The target is the S subunit of a restriction endonuclease from Streptococcus suis, or possibly one domain of it. Its site combines a largely hydrophobic helical surface with an extended loop near the N-terminus that carries several basic side chains.

Target sequence: MTKEKSTVPRLRFPGFTDAWKQRKLGEVADFSIKTNSLSRDKLSSYFYEVQNIHYGDILTKYDAILDVCNKELPSIIGSTISDFADALLSEGDIVFADAAEDSTVGKAIEVRNFKGKNVVSGLHTIVARPKVSYAPYYLGYLINSTAYHNQILPLMQGTKVSSISKANLKSTTVVFPTLPEQEAIGSFFSDLDQLITLHQRK

The starting design is a 76-residue minibinder with three helices: SIFARFTRKILDFIFDVKDEDESYSDEEIEEVYDLKEEIEDELEEVLKEEETEDTKIELEILKKDLLAFFGIVSSR

Co-folded model of the target and the binder:
Amino acid sequence: MTKEKSTVPRLRFPGFTDAWKQRKLGEVADFSIKTNSLSRDKLSSYFYEVQNIHYGDILTKYDAILDVCNKELPSIIGSTISDFADALLSEGDIVFADAAEDSTVGKAIEVRNFKGKNVVSGLHTIVARPKVSYAPYYLGYLINSTAYHNQILPLMQGTKVSSISKANLKSTTVVFPTLPEQEAIGSFFSDLDQLITLHQRK
Amino acid sequence: SIFARFTRKILDFIFDVKDEDESYSDEEIEEVYDLKEEIEDELEEVLKEEETEDTKIELEILKKDLLAFFGIVSSR
């Protein structure tokens, strides 16, 4: 029998002792969600039915968690829901920027709080839709850790514009504590980021 | 911001995991305690300068949660 790989952190909330199960991202997520190749000139700040996640905004504008309701996302000019019905994102989808001019390629966001808005993933993005339950915000913070990004660095291709493929992302590993521990981790970082935002307004 | 720097450091500590059958060195454990002290000291300075009572309460809660988070370091 093959032994399931287990890991332990240096730092954890009180009361948790279980090892963290290691899984390949390709085993726990569906990568078949369609993306578009729309350049910025097809996008507008004026409201249309479908909003779009552009890779450049992942790299420069969005944080680990994209709160759709509370963030200004561009709309696809002239869009209707029927044009994009098979590409709509869902709560908890992970969206990677698959191209960058530097080592930030593979930066990702966890998409949450749609509140009925219709969002699709656009140019130079890859969508990973988790097939397993996970606590809100947990994967967004995990995937934006240095430990995760260090798996991306050796897989990058290109000389001026770096890129990463679905196959490369599928080969990366993620760790899963119990759901209660994921909830503690996710809520902690989400609360901390919210406090950061409040202080930046001053 | 100082809080964004804390978020990055804590994130990188929590997910830099080892296989279950490995041990963390005394130096690796000491790094966690060093980070705890750095955060505690800098949070105290922010609390001294904060004038808004509601924000002070939120910062005290954050400080308590952060320091409790560091209170469970495996020593070996």
């Amino acid at each position: 029998m093959t032994k399931e790989k287990s890991t332990v952190p240096r730092l954890r909330f009180p009361g948790f002792t279980d090892a963290w199960k290691q899984r390949k991202l390709g085993e726990v997520a569906d990568f078949s969600i369609k993306t578009n190749s729309l350049s910025r000139d097809k996008l507008s700040s004026y409201f249309y039915e479908v909003q779009n996640i552009h890779y450049g905004d992942i790299l420069t504008k969005y944080d680990a968690i994209l709160d759709v309701c509370n963030k200004e996302l561009p709309s696809i000019i002239g869009s209707t829901i029927s044009d994009f019905a098979d590409a709509l994102l869902s709560e908890g989808d992970i969206v990677f920027a698959d191209a960058a001019e530097d080592s930030t390629v593979g930066k990702a966001i966890e998409v949450r709080n749609f509140k009925g808005k219709n969002v699709v993933s656009g140019l130079h993005t890859i969508v990973a839709r988790p097939k397993v339950s996970y606590a809100p915000y947990y994967l967004g913070y995990l995937i934006n850790s240095t430990a995760y990004h260090n798996q991306i660095l050796p897989l990058m291709q290109g000389t001026k514009v770096s890129s990463i493929s679905k196959a490369n992302l599928k080969s990366t590993t993620v760790v899963f504590p119990t759901l209660p521990e994921q909830e503690a981790i996710g809520s902690f970082f989400s609360d901390l980021d919210q406090l950061i935002t409040l202080h930046q307004r001053k | 911001s100082i809080f964004a720097r804390f978020t990055r450091k804590i994130l990188d500590f929590i997910f830099d995991v080892k296989d279950e059958d490995e041990s963390y060195s005394d130096e690796e454990i000491e790094e966690v305690y060093d980070l705890k002290e750095e955060i505690e000291d800098e949070l105290e300075e922010v609390l001294k300068e904060e004038e808004t009572e509601d924000t002070k309460i939120e910062l005290e809660i954050l400080k308590k949660d952060l320091l409790a988070f560091f209170g469970i370091v495996s020593s070996r």

Every structure here is predicted, and every binding outcome is inferred from those models without measurement.

At the outset, the binder's first helix lays I10, L11, I14 and F15 against a patch that includes target W20, Y141, F188 and F189. The following loop makes backbone hydrogen bonds to target S6 and V8, and the third helix reaches target F188, L192 and L195. Each mutant is made from, and compared with, the best design so far, called the baseline.

The first mutant is V17->L/E31->N/I72->L. Binder V17 nestles among target T7, V8, P9 and W20, E31 forms a salt bridge with target R10, and I72 rests on target R12, F13 and P14. Computed binding goes down, and the swaps are dropped. L17 adds target V175, but N31 loses the salt bridge and L72 retains only R12. These losses may outweigh the gain, though no swap is tested alone.

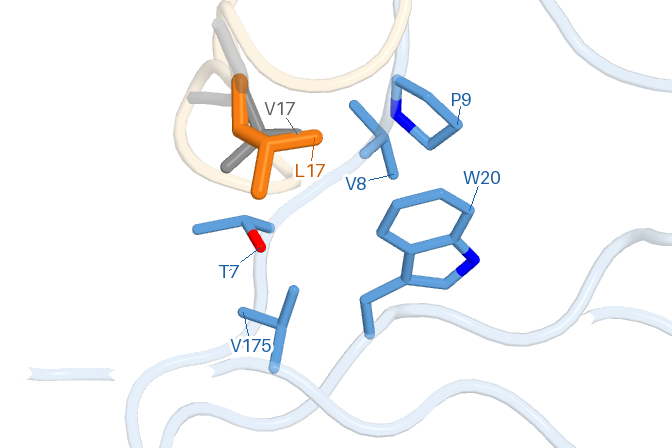
V17->L beside target T7, V8, P9, W20 and V175, with the old side chain gray, the new one orange and target residues blue. Throughout, dashed lines are the polar contacts of just the one model drawn; the discussion ignores those that don't recur across predictions.

F13->V changes a first-helix residue that leans on target R10. The mutant comes out ahead in the prediction and becomes the baseline. Valine keeps R10 and also reaches target L11, suggesting that a compact side chain settles against this loop more easily than a ring.

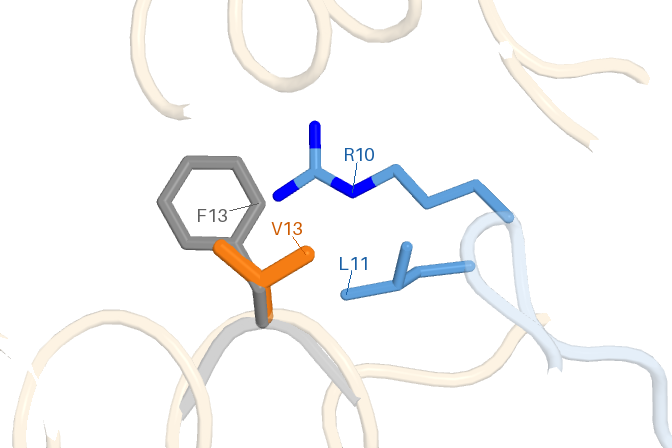
F13->V with target R10 and L11.

In the binder's loop, D19->Q replaces an aspartate paired with target K5. Computed binding holds level, so D19 stays. Glutamine only grazes target K5 through V8, which implies that the salt bridge contributes little, as is common where water competes for charges.

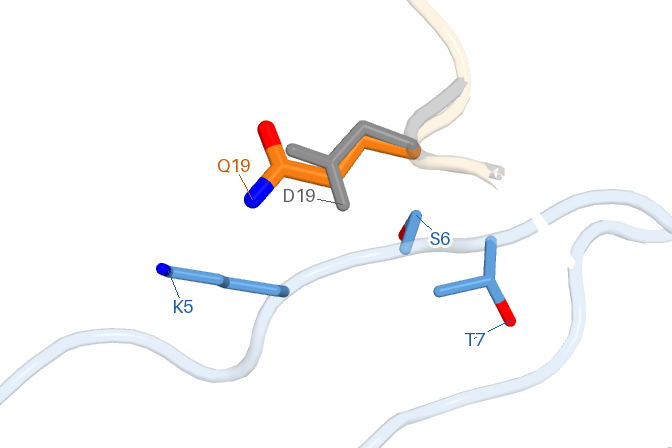
D19->Q near target K5, S6 and T7.

K18->Q/L66->A/V73->M alters K18, whose backbone bonds to target V8, L66, which lies against target F188, and V73, which skims target R10. This mutant is inferior by the score and is set aside. The backbone bond survives and A66 still meets F188, while M73 finds no lasting partner. Thinner hydrophobic cover from alanine is a possible cause, but the three effects cannot be separated.

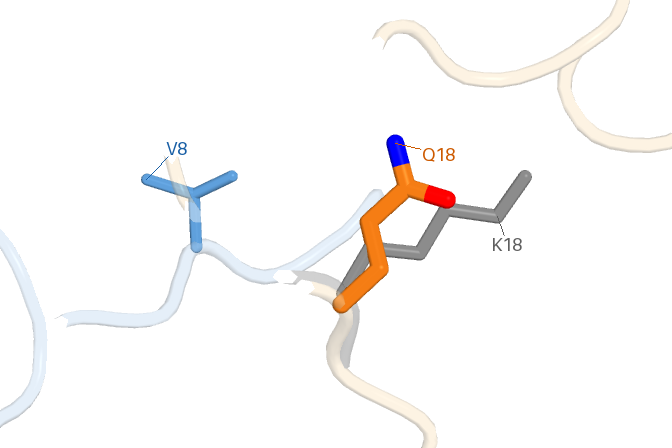
K18->Q with target V8.

On the third helix, E58->L replaces a glutamate that just brushes target L198. Computed binding goes up, and L58 joins the baseline. Leucine sits against target Q194 and L195, and binder F6 gains target F188 and L192, although binder E28 and E31 lose their bonds to R10. A nonpolar side chain probably suits this leucine-rich target helix better than a charge does.

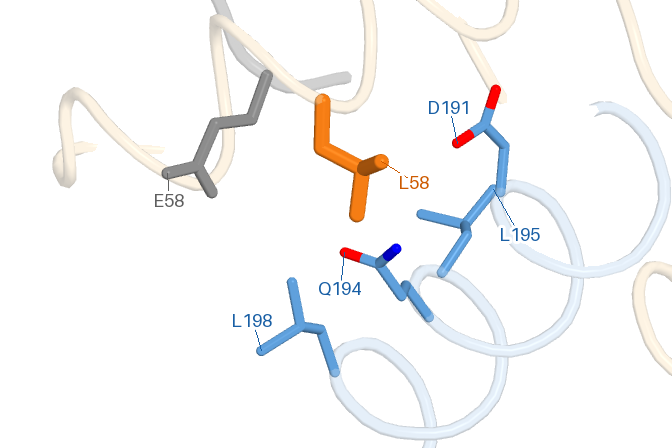
E58->L with target D191, Q194, L195 and L198, the old binder laid onto the new pose.

E30->Q affects a second-helix residue with no persistent target contact. The prediction is essentially unchanged, and the baseline stands. Glutamine also stays clear of the target, so the charge here appears to matter little.

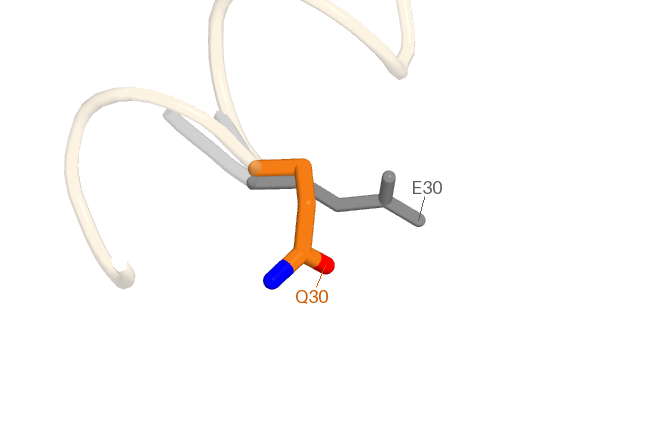
E30->Q, with no target residue near enough to draw.

I72->V shortens a residue in the binder's tail that, in this baseline, no longer holds the target. The two designs are about equal by the score, and I72 remains. Valine is likewise unengaged, which may explain the tie.

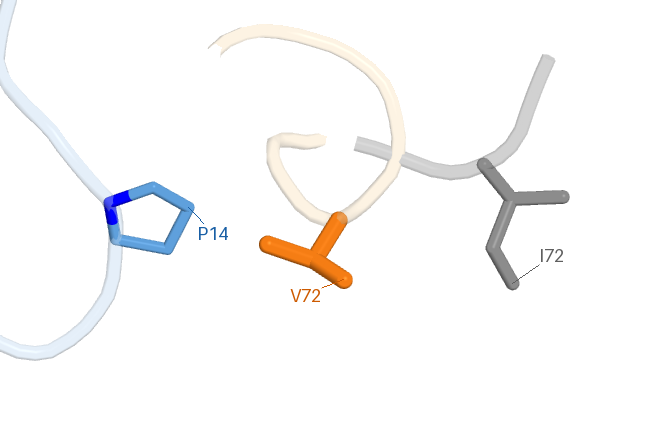
I72->V near target P14, with the old binder superposed on the new pose.

A4->K lengthens a first-helix residue at the fringe of target I196. Computed binding hardly moves, and the swap is not kept. Lysine makes fuller contact with I196, but a flexible chain at the rim presumably adds little.

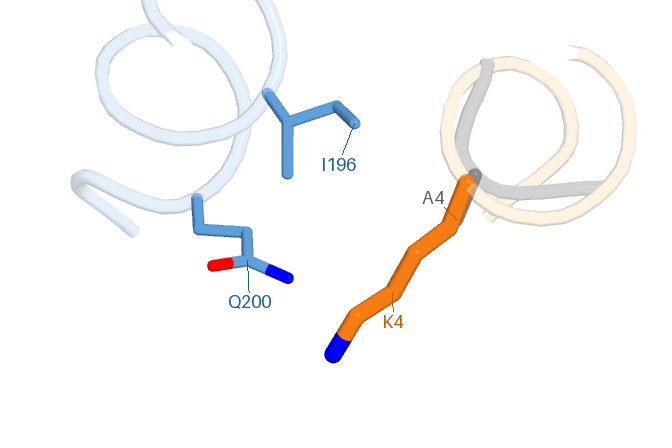
A4->K beside target I196 and Q200.

D21->P puts proline at a binder loop position that has no regular partner on the target. The mutant draws level in the prediction, leaving the baseline as it is. P21 gains no partner either, and the loop seems to tolerate its restricted backbone without profiting from it.

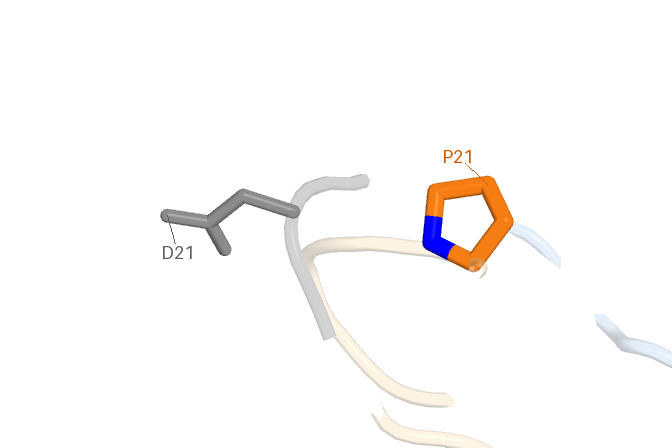
D21->P, with the old binder laid onto the new pose and no target residue within drawing range.

F3->L/I10->L/V13->L acts along the first helix, where F3 contacts target L195, I196 and H199, I10 contacts target F188 and F189, and V13 contacts target L11. The mutant comes out behind in the prediction and is discarded. L3 loses H199, and binder F6 loses F188, whereas L10 keeps its partners and L13 adds target R10. Shorter reach at position 3 or altered branching at the other two could be responsible.

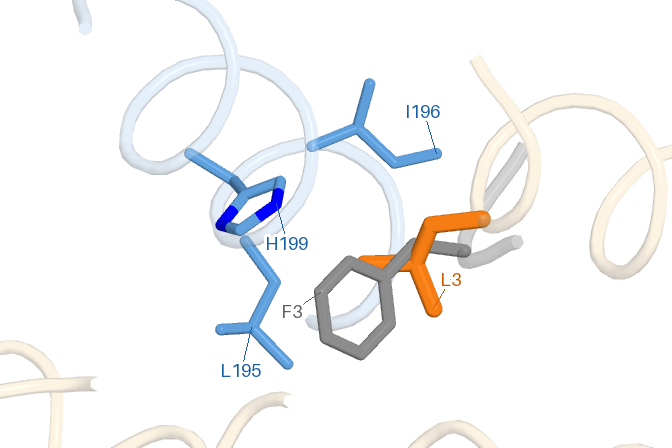
F3->L with target L195, I196 and H199.

D12->E/I29->N/D65->M changes a residue in each helix. D12 hydrogen-bonds to target T146, I29 lies against target R10, and D65 touches target F188 close to the like charge of target D191. The mutant is superior by the score, and all three swaps enter the baseline. The binder shifts on the target: E12 preserves the T146 bonds, N29 scarcely reaches R10, and M65 settles on target L192. Binder D16 also regains a salt bridge to R10. Trading repulsion for hydrophobic contact at position 65 is a plausible explanation, though this mutant alone cannot establish it.

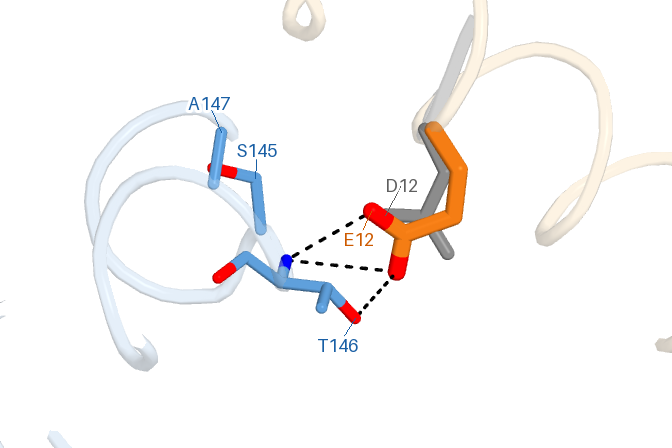
D12->E beside target S145, T146 and A147.

In the binder's tail, G71->P replaces a glycine in glancing contact with target R12 and P14. Computed binding stays much the same, and G71 is retained. Proline rests against P14, a contact apparently too peripheral to matter.

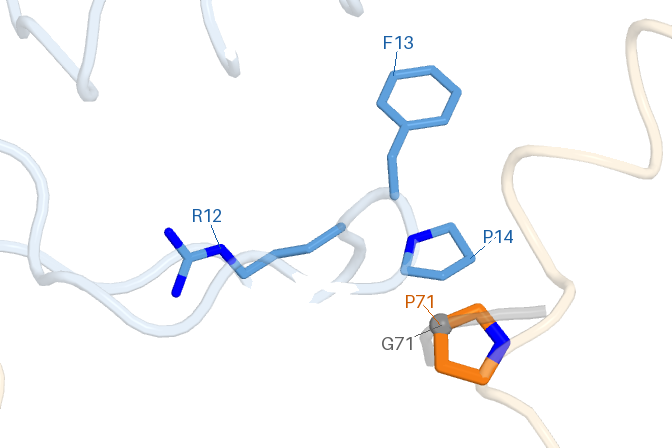
G71->P with target R12, F13 and P14.

F69->M exchanges a third-helix ring that touches target L11 for a flexible chain. In the prediction the mutant falls behind, so F69 stays. Methionine reaches target L11, F13 and F188, but binder I57 loses target L198 and H199, and binder F15 loses target I185. The ring may support a fit that benefits distant parts of the interface.

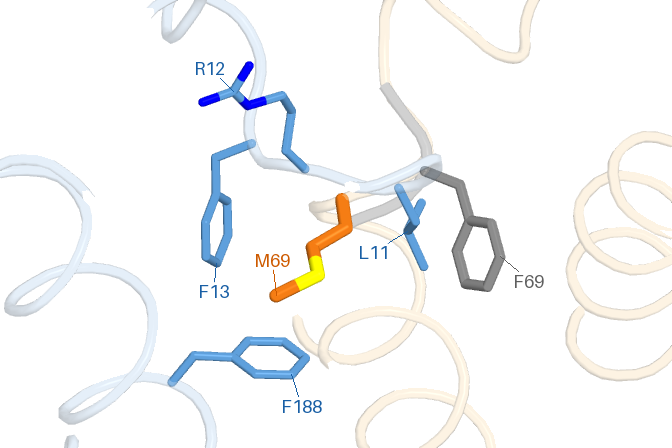
F69->M among target L11, R12, F13 and F188.

S1->V/V17->A/G71->S involves two marginal residues, S1 near target I196 and G71 near target R12 and P14, together with V17, seated against target T7, V8, P9 and W20. Computed binding goes down sharply, and none of the swaps is kept. A17 loses T7 and W20, V1 has no stable contact, and S71 only skims target R10 through F13. An underfilled pocket at position 17 is the likeliest cause, although that swap is not isolated.

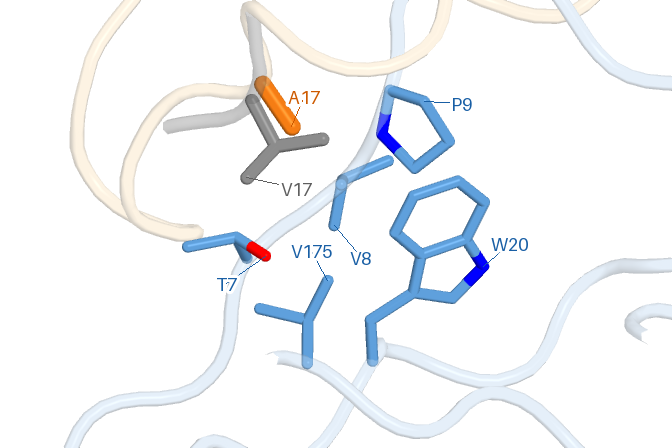
V17->A with target T7, V8, P9, W20 and V175.

M65->D returns aspartate to the position where methionine contacts target L192. The mutant is far inferior by the score, and M65 is retained. The pose shifts, placing D65 against target F188 and near D191 again, while binder R8 and E12 lose their hydrogen bonds to target N144 and T146. This single swap shows that position 65 matters greatly in this baseline, probably because a carboxylate both repels D191 and suits its hydrophobic neighbours poorly.

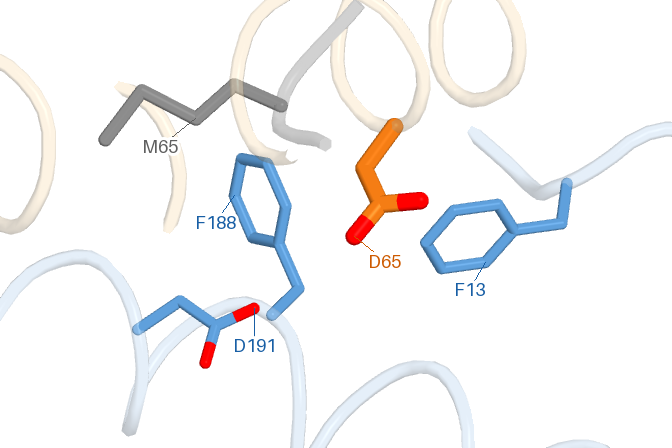
M65->D with target F13, F188 and D191, the old binder laid onto the new pose.

The best design overall carries D12->E/F13->V/I29->N/E58->L/D65->M. It comes out far ahead of the start in the prediction, and its interface is modelled with confidence.

Final sequence: SIFARFTRKILEVIFDVKDEDESYSDEENEEVYDLKEEIEDELEEVLKEEETEDTKILLEILKKMLLAFFGIVSSR

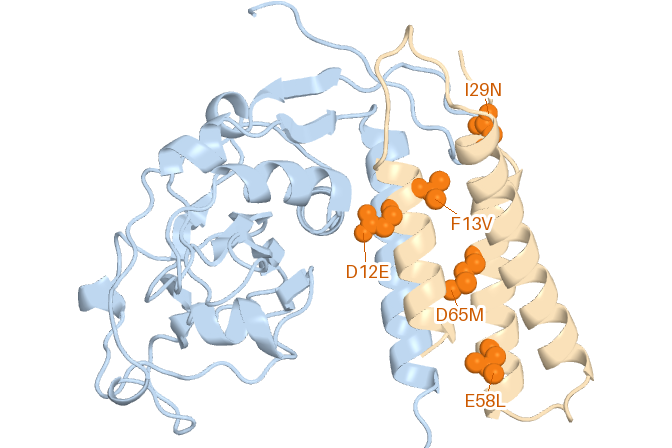
The final complex, with the target pale blue, the binder pale orange and side chains that differ from the start as orange spheres.

Against this target, the predictions favor a binder that covers the helical surface with nonpolar side chains and follows the N-terminal loop with backbone hydrogen bonds. Binder I10, L11, I14 and F15 supply the core around target Y141 and F189, edged by an acidic residue at position 12 that bonds to target T146. Valine is preferred to phenylalanine at binder position 13, leucine to glutamate at 58, and phenylalanine to methionine at 69. The strongest isolated preference is for methionine over aspartate at 65, beside target L192. Valine also appears suited to position 17, against target W20, though that evidence comes from combined swaps.

The predictions argue against placing an acid near target D191 and, less certainly, against trimming hydrophobic side chains at binder positions 3, 17 and 66. The swaps tried at peripheral positions 4, 19, 21, 30, 71 and 72 leave computed binding about where it was.